Biochemist: The target is the PTS sugar transporter subunit IIABC from Brachyspira, possibly a single domain of it: MELNYKELATKIIELVGKENISSVSHCATRLRLIVKDKNKVNVPEIEKLEKVNGIFFDAGQYQIILGEKITKYIFNEISNMGYTII

The starting design is a 94-residue minibinder: GRKVTKAFLLLDGEGFEVPVESFDDDKNDLTVRITKSQFDRLLISKKPYLAVDFNGDPDSDIDVLLKNPNGYNFEHSYDSDSGTYLLKVNLSAN

Backbone model:
């Protein structure tokens, strides 16, 4: 069960593209990603992920709705993978 | 008062920007306009959400689940002049 957050974070990074990420941040309920090429993100597969409630692009960011319970934990897993800051 | 800058309807994870018709800040009631196709998909969606942005400030984001075990968390009406639906959603922090 603890591995589900790392697994989900890994899938998100893979579907966005490891080298496509410029920065990652979050609000209380959404993971927010600035990417180098908007068109390289595999949006349909992200939409299908368990625990992902939705995804949209706005304000120069992909925004993934994860909900209040898990957003911080997913962000922490991504940060531990070394993708957080540019 | 705060102003809604954008709203997005999330249907089975897929997001659509939808027009904001009105927002009553005192009652926390947001009305958005959606197509008939979007409304039909909403009725069969497992976890439909409305994502609401205020003043372009991510600290003010509200994401509302539109369906719960007891039914839908919105009122709706059909606008025959436009062939679209109005959804009235209470954004309460209840």
């Amino acid at each position: 069960m603890e591995l589900n957050y790392k697994e989900l974070a890994t899938k998100i990074i893979e579907l966005v593209g490891k080298e496509n990420i410029s920065s990652v941040s979050h609000c209380a309920t959404r993971l927010r990603l600035i990417v180098k090429d908007k068109n390289k993100v595999n949006v349909p597969e992200i939409e299908k992920l368990e625990k992902v409630n939705g995804i949209f692009f706005d304000a120069g960011q992909y925004q993934i709705i994860l909900g209040e319970k898990i957003t911080k934990y997913i962000f922490n897993e991504i940060s531990n993978m070394g993708y957080t800051i540019i | 008062g705060r102003k809604v800058t954008k709203a997005f309807l999330l249907l089975d994870g897929e997001g659509f920007e939808v027009p904001v018709e009105s927002f009553d800040d005192d009652k926390n009631d947001l009305t958005v306009r959606i197509t008939k196709s979007q409304f039909d998909r909403l009725l069969i969606s497992k976890k439909p959400y409305l994502a609401v942005d205020f003043n372009g400030d991510p600290d003010s984001d509200i994401d509302v689940l539109l369906k719960n075990p007891n039914g839908y968390n919105f009122e709706h009406s059909y606008d025959s002049d436009s062939g679209t639906y109005l959804l009235k959603v209470n954004l309460s922090a209840n």

How does it sit on the target?

Structural biologist: All the structures and outcomes here come from computation, and none has been measured. The binder's Phe8, Leu10 and Ala51 cover a patch formed by the target's Gly54, Phe56 and Ile65, while its Gly13 makes a backbone-to-backbone hydrogen bond with target Ile55. Binder Asp53, Asp61 and Asp63 all form salt bridges with target Arg30, and binder Lys6 pairs with target Asp58.

Biochemist: What does the first round, asparagine in place of the binder's Asp53, do?

Structural biologist: It gives a predicted gain and becomes the baseline. The aspartate pairs with target Arg30 but lies near the negative target Asp58. Neutral asparagine hydrogen-bonds to both, probably relieving repulsion. The backbones of binder Val52 and Ile62 also gain hydrogen bonds to that arginine.

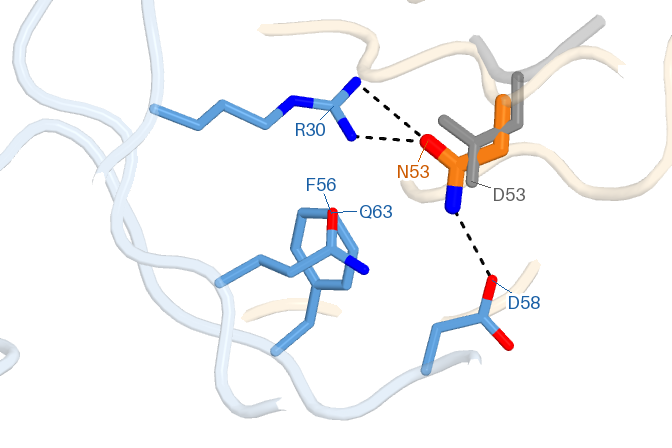
Asparagine (orange) in place of binder Asp53 (gray), with target Arg30, Phe56, Asp58 and Gln63 in blue. Dashes in these pictures mark polar contacts in a single prediction; the text counts only contacts that most of the models share.

Biochemist: And threonine in place of Ile44?

Structural biologist: The prediction is about level, so the baseline stays. Neither side chain at this helix position keeps a contact with the target.

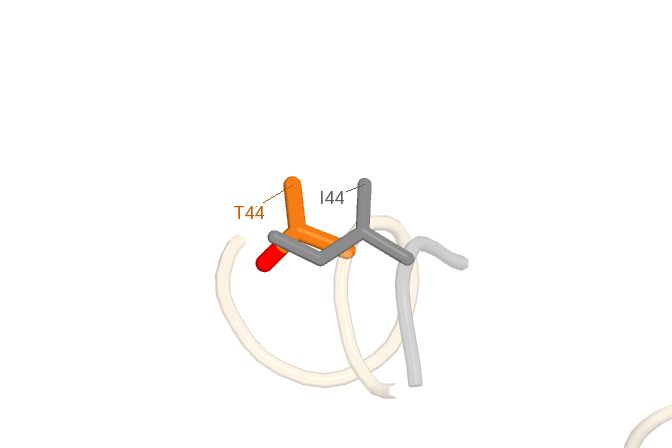
Threonine in place of binder Ile44, with no target residue near enough to draw.

Biochemist: What about glutamate in place of Lys36, with aspartate in place of both Asn53 and Pro58?

Structural biologist: Together they score far below the baseline. The binder's new Asp58 forms a salt bridge with target Arg32, and position 36 stays out of contact. Restoring binder Asp53 brings back the like charge beside target Asp58, a plausible cause, though this round doesn't isolate it.

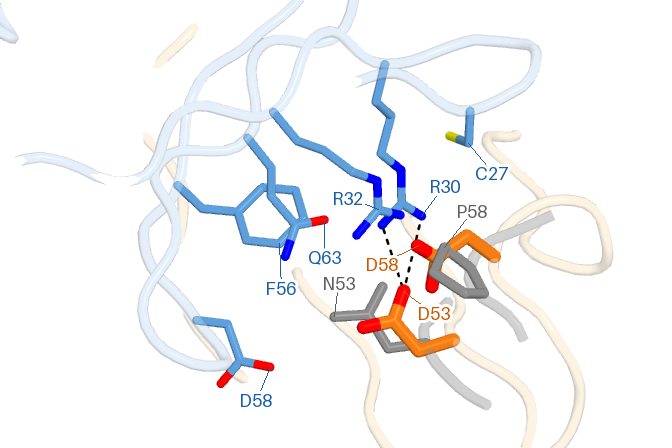
Aspartate in place of binder Asn53 and Pro58, near target Arg30, Arg32 and Asp58.

Biochemist: Serine in place of Gly15?

Structural biologist: That is expected to hurt. Glycine grazes target Ile55, whereas serine brushes target Phe56. Binder Gly13 loses its backbone hydrogen bond, and binder Glu14 leaves target Glu47, suggesting that even a small side chain displaces this edge.

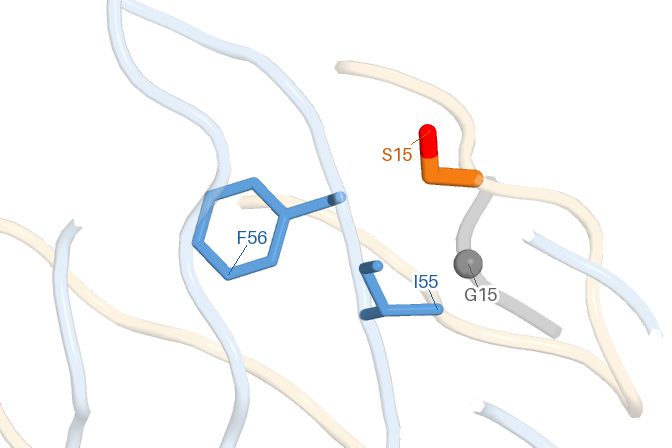
Serine in place of binder Gly15, beside target Ile55 and Phe56.

Biochemist: How does tryptophan in place of Leu10 fare?

Structural biologist: It brings a large predicted loss. Leucine rests against target Gly54 and Ile65, but with tryptophan the binder cannot be placed reliably. The double ring may be too big for that spot.

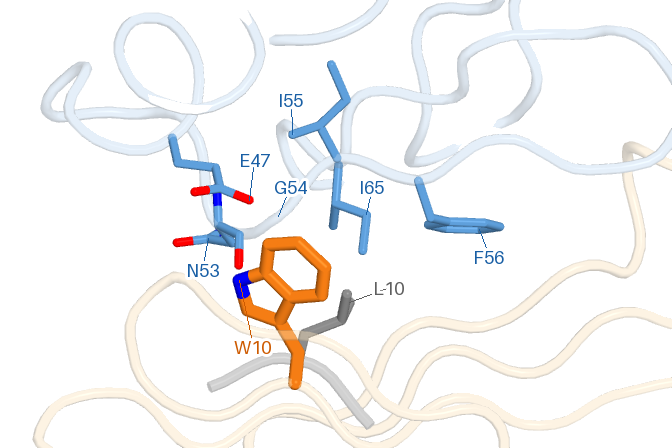
Tryptophan in place of binder Leu10, near target Gly54, Phe56 and Ile65.

Biochemist: And tryptophan in place of Tyr49?

Structural biologist: It scores about the same and isn't kept. Tryptophan still lies against target Asn53 but lacks tyrosine's hydrogen bond to it, while binder Leu10 gains contact with target Phe56. Those changes may offset each other.

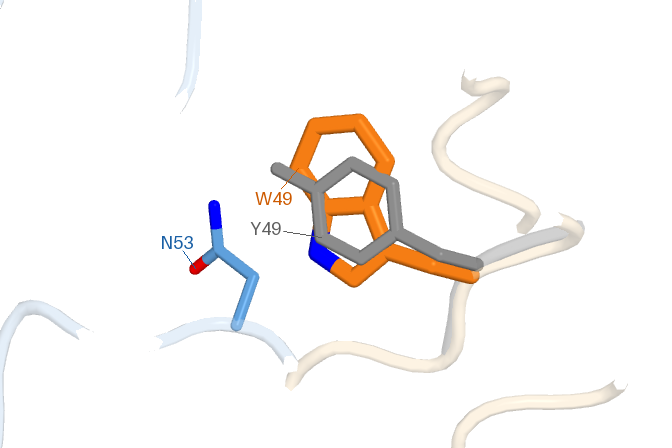
Tryptophan in place of binder Tyr49, beside target Asn53.

Biochemist: What happens with proline in place of Asp63?

Structural biologist: The calculation strongly disfavors it. The aspartate hydrogen-bonds to target Thr29, pairs with target Arg30 and touches target Ile65. With proline, no dependable arrangement emerges. It removes the charge and may also distort the binder's strand.

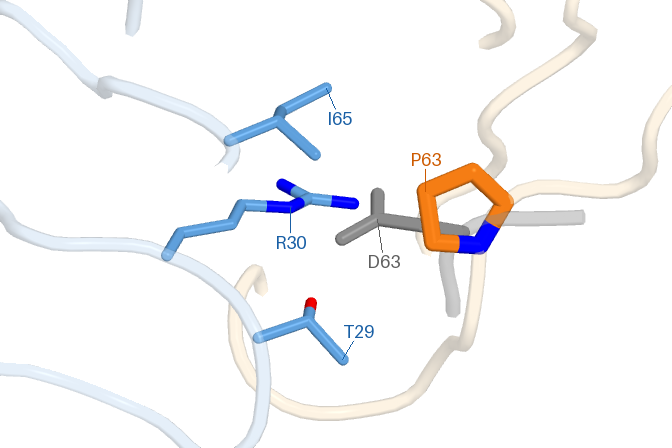
Proline in place of binder Asp63, near target Thr29, Arg30 and Ile65.

Biochemist: Threonine in place of Tyr49, glutamate in place of Val52 and tryptophan in place of Ile62?

Structural biologist: The trio is predicted to impair binding greatly. Threonine only skims target Asn53, losing tyrosine's packing and hydrogen bond. Binder positions 52 and 62 keep their backbone bonds to target Arg30, and the loss can't be assigned to one mutation.

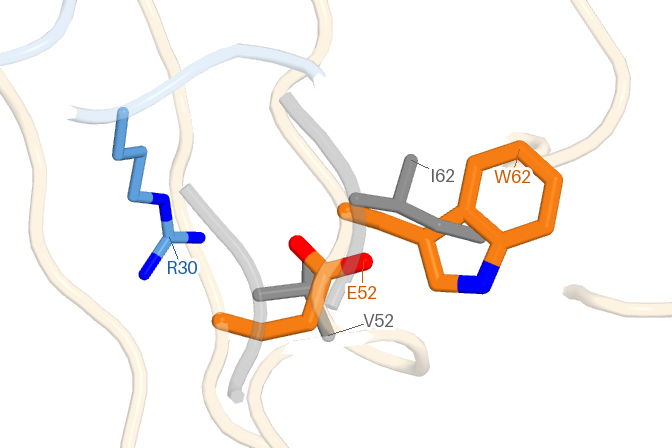
Tryptophan in place of binder Ile62 and glutamate in place of binder Val52, near target Arg30.

Biochemist: What of phenylalanine in place of Leu10, glutamine in place of Val52 and methionine in place of Pro58?

Structural biologist: That set scores far below the baseline. Phenylalanine touches more of the target, adding Ile55 and Phe56, and methionine leans on target Arg32. Yet binder Gly13 loses its backbone bond. The larger ring might lever that loop away, although the other mutations could contribute.

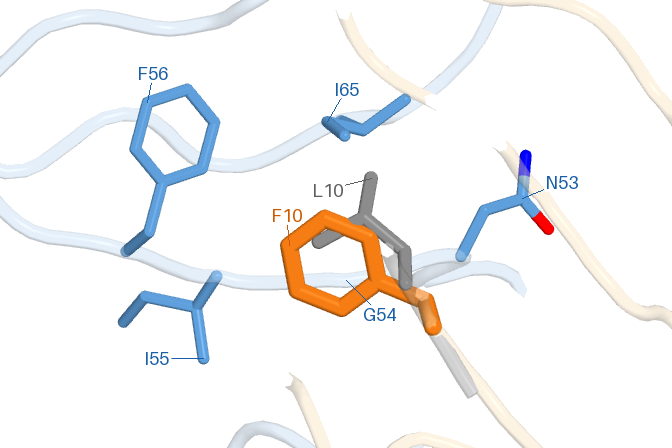
Phenylalanine in place of binder Leu10, near target Gly54, Ile55, Phe56 and Ile65.

Biochemist: Isoleucine in place of Gly15?

Structural biologist: The predicted loss is large. Isoleucine presses against target Phe56, but the contacts of binder Gly13 and Glu14 vanish, as with serine. Since the bigger side chain costs more, this position probably has little room to spare.

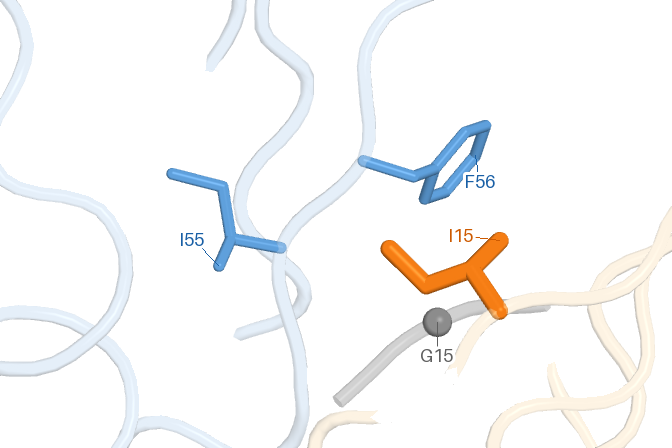
Isoleucine in place of binder Gly15, beside target Ile55 and Phe56.

Biochemist: How about asparagine in place of Tyr49, with tryptophan in place of both Pro58 and Ile62?

Structural biologist: The combination is disfavored by the calculation. Binder Trp58 meets target Arg32 and Gln61, and binder Trp62 meets target Thr29 and Glu68. However, asparagine hardly reaches target Asn53, and binder Gly13 again loses its backbone bond. The added contacts apparently don't compensate.

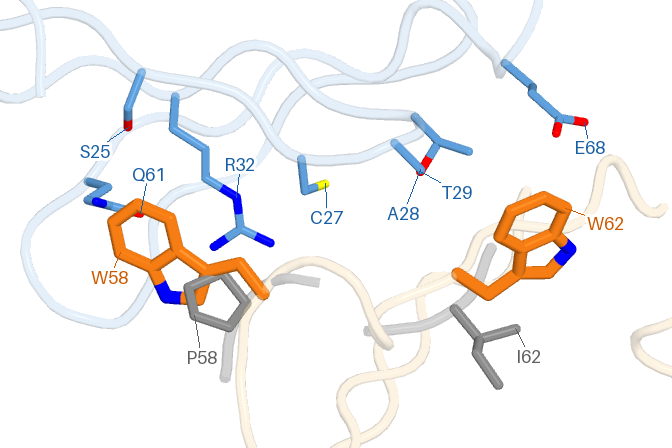
Tryptophan in place of binder Ile62 and Pro58, near target Thr29, Arg32, Gln61 and Glu68.

Biochemist: Serine in place of Lys47, lysine in place of Asp61 and glutamine in place of Ile62?

Structural biologist: These are expected to hurt badly, and the binder's placement becomes uncertain. Its Asp61 forms salt bridges with target Arg30 and Arg32, so lysine would face two positive charges. Repulsion is a reasonable suspect, but that mutation isn't tested alone.

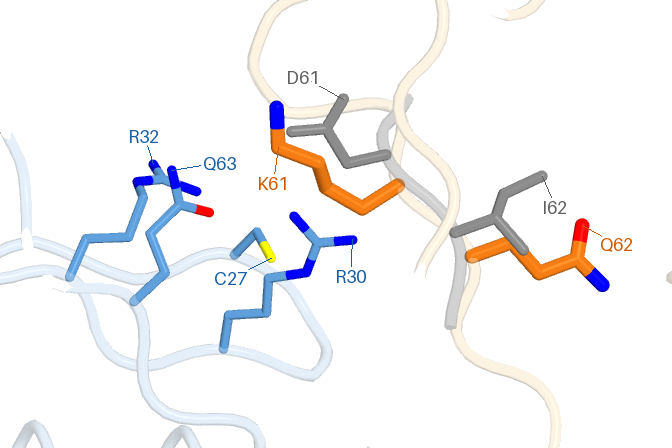
Lysine in place of binder Asp61 and glutamine in place of binder Ile62, near target Arg30 and Arg32.

Biochemist: What about alanine in place of Pro48, tryptophan in place of Tyr49 and arginine in place of Lys67?

Structural biologist: They are predicted to improve binding, and all three enter the baseline. Tryptophan rests on target Asn53 and binder Leu10 reaches target Phe56, as before, while binder Lys47 now hydrogen-bonds to the backbones of target Leu49 and Val52. Tryptophan alone makes little difference, so one or both companions seem to matter, though neither holds a target contact. Perhaps removing proline lets the neighboring lysine shift.

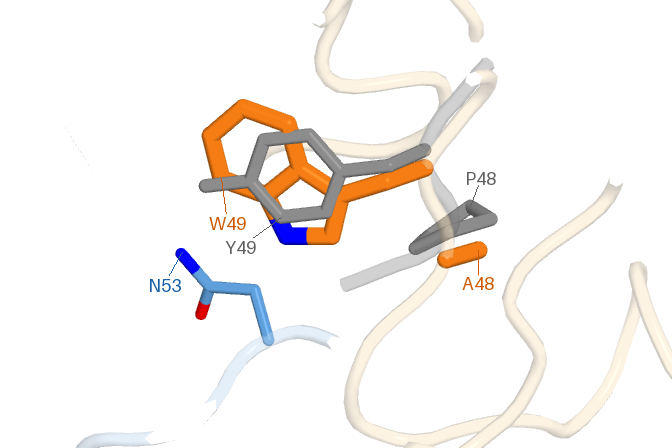
Tryptophan in place of binder Tyr49 and alanine in place of binder Pro48, near target Asn53.

Biochemist: And tyrosine in place of Phe8, isoleucine in place of Leu10 and tyrosine in place of Trp49?

Structural biologist: They score far below the new baseline. The tyrosines add hydrogen bonds to target Asp58 and Asn53, but isoleucine loses leucine's contact with target Gly54. Binder Lys6 also stops packing against target Asp58, and binder Lys47 loses its bond to target Leu49. A poorer fit may outweigh the new bonds, with no single mutation shown to be responsible.

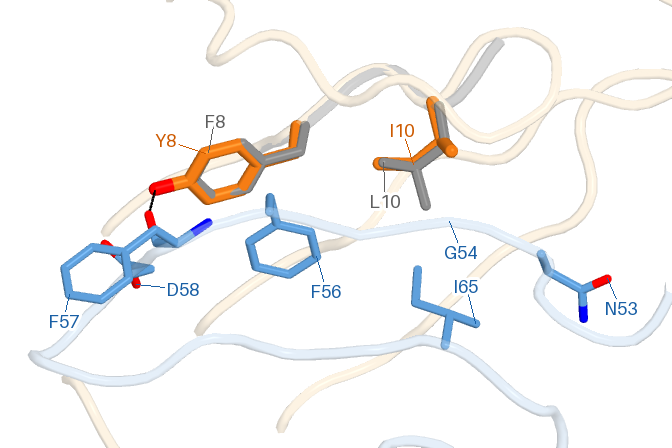
Isoleucine in place of binder Leu10 and tyrosine in place of binder Phe8, near target Gly54, Phe56, Asp58 and Ile65.

Biochemist: Tryptophan in place of Asp63?

Structural biologist: That is a large predicted loss, with no trustworthy model of the complex. Like proline, tryptophan cannot supply the small acidic group that engages target Thr29 and Arg30, which may explain both results.

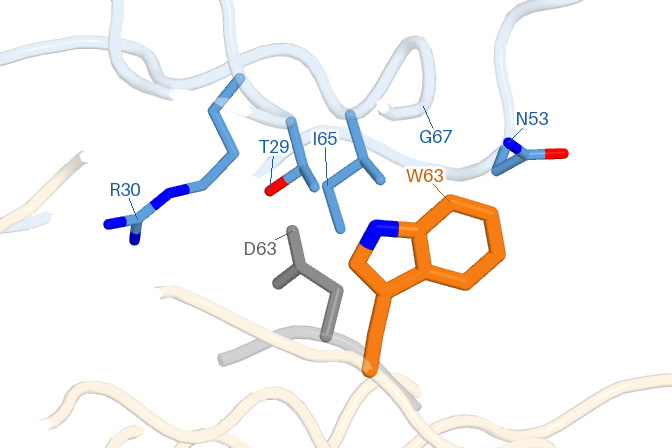
Tryptophan in place of binder Asp63, near target Thr29, Arg30 and Ile65.

Biochemist: What does valine in place of Ile62 do?

Structural biologist: Predicted binding is essentially unchanged, and isoleucine stays. Both bond to target Arg30 through the backbone, which presumably tolerates a slightly shorter side chain.

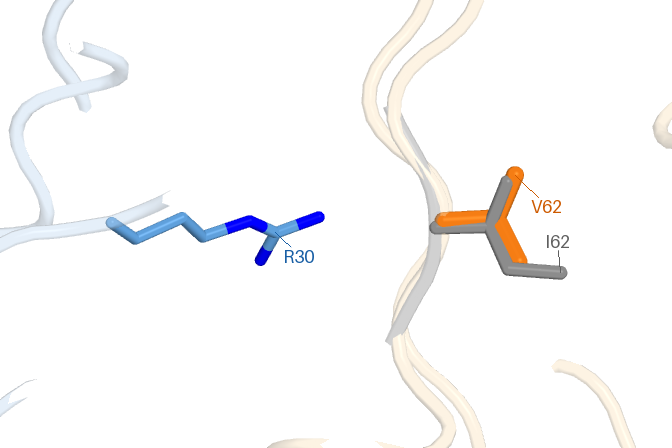
Valine in place of binder Ile62, beside target Arg30.

Biochemist: And alanine in place of Gly13?

Structural biologist: It is favored by the calculation and joins the baseline. The backbone bond to target Ile55 survives, and alanine adds packing against target Glu47 and Val52. Its methyl group seems to fill a small gap.

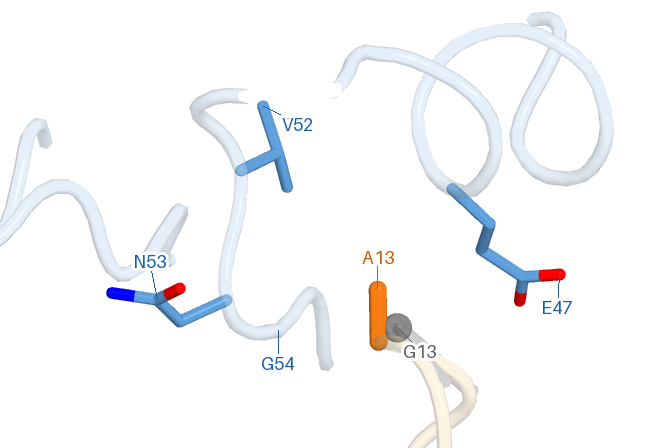
Alanine in place of binder Gly13, near target Glu47, Val52, Asn53 and Gly54.

Biochemist: Which design is best overall?

Structural biologist: The one carrying Ala13, Ala48, Trp49, Asn53 and Arg67 scores far above the start, with a confidently predicted interface: GRKVTKAFLLLDAEGFEVPVESFDDDKNDLTVRITKSQFDRLLISKKAWLAVNFNGDPDSDIDVLLRNPNGYNFEHSYDSDSGTYLLKVNLSAN

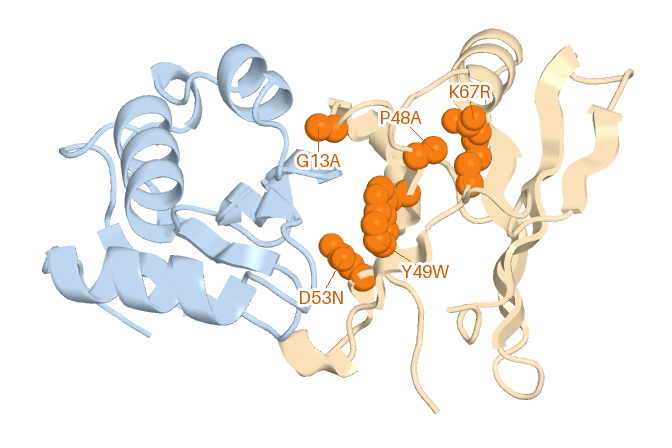
The final complex, with the target pale blue, the binder pale orange and side chains that differ from the start as orange spheres.

Biochemist: So what does this target want from a binder?

Structural biologist: The predictions favor a hydrophobic center of binder Phe8, Leu10 and Ala51 around target Phe56. They favor aspartates at binder positions 61 and 63, facing target Arg30, but neutral asparagine at 53, where target Asp58 is close. The binder's edge does best with small residues, alanine at 13 and glycine at 15, preserving the backbone bond to target Ile55. An aromatic ring at binder position 49 suits target Asn53, with binder Lys47 reaching the target's backbone nearby.

They disfavor adding a side chain at binder position 15, tryptophan at 10, and replacing Asp63. Phenylalanine or isoleucine at 10 and lysine at 61 are also suspect, though each appears only alongside other mutations.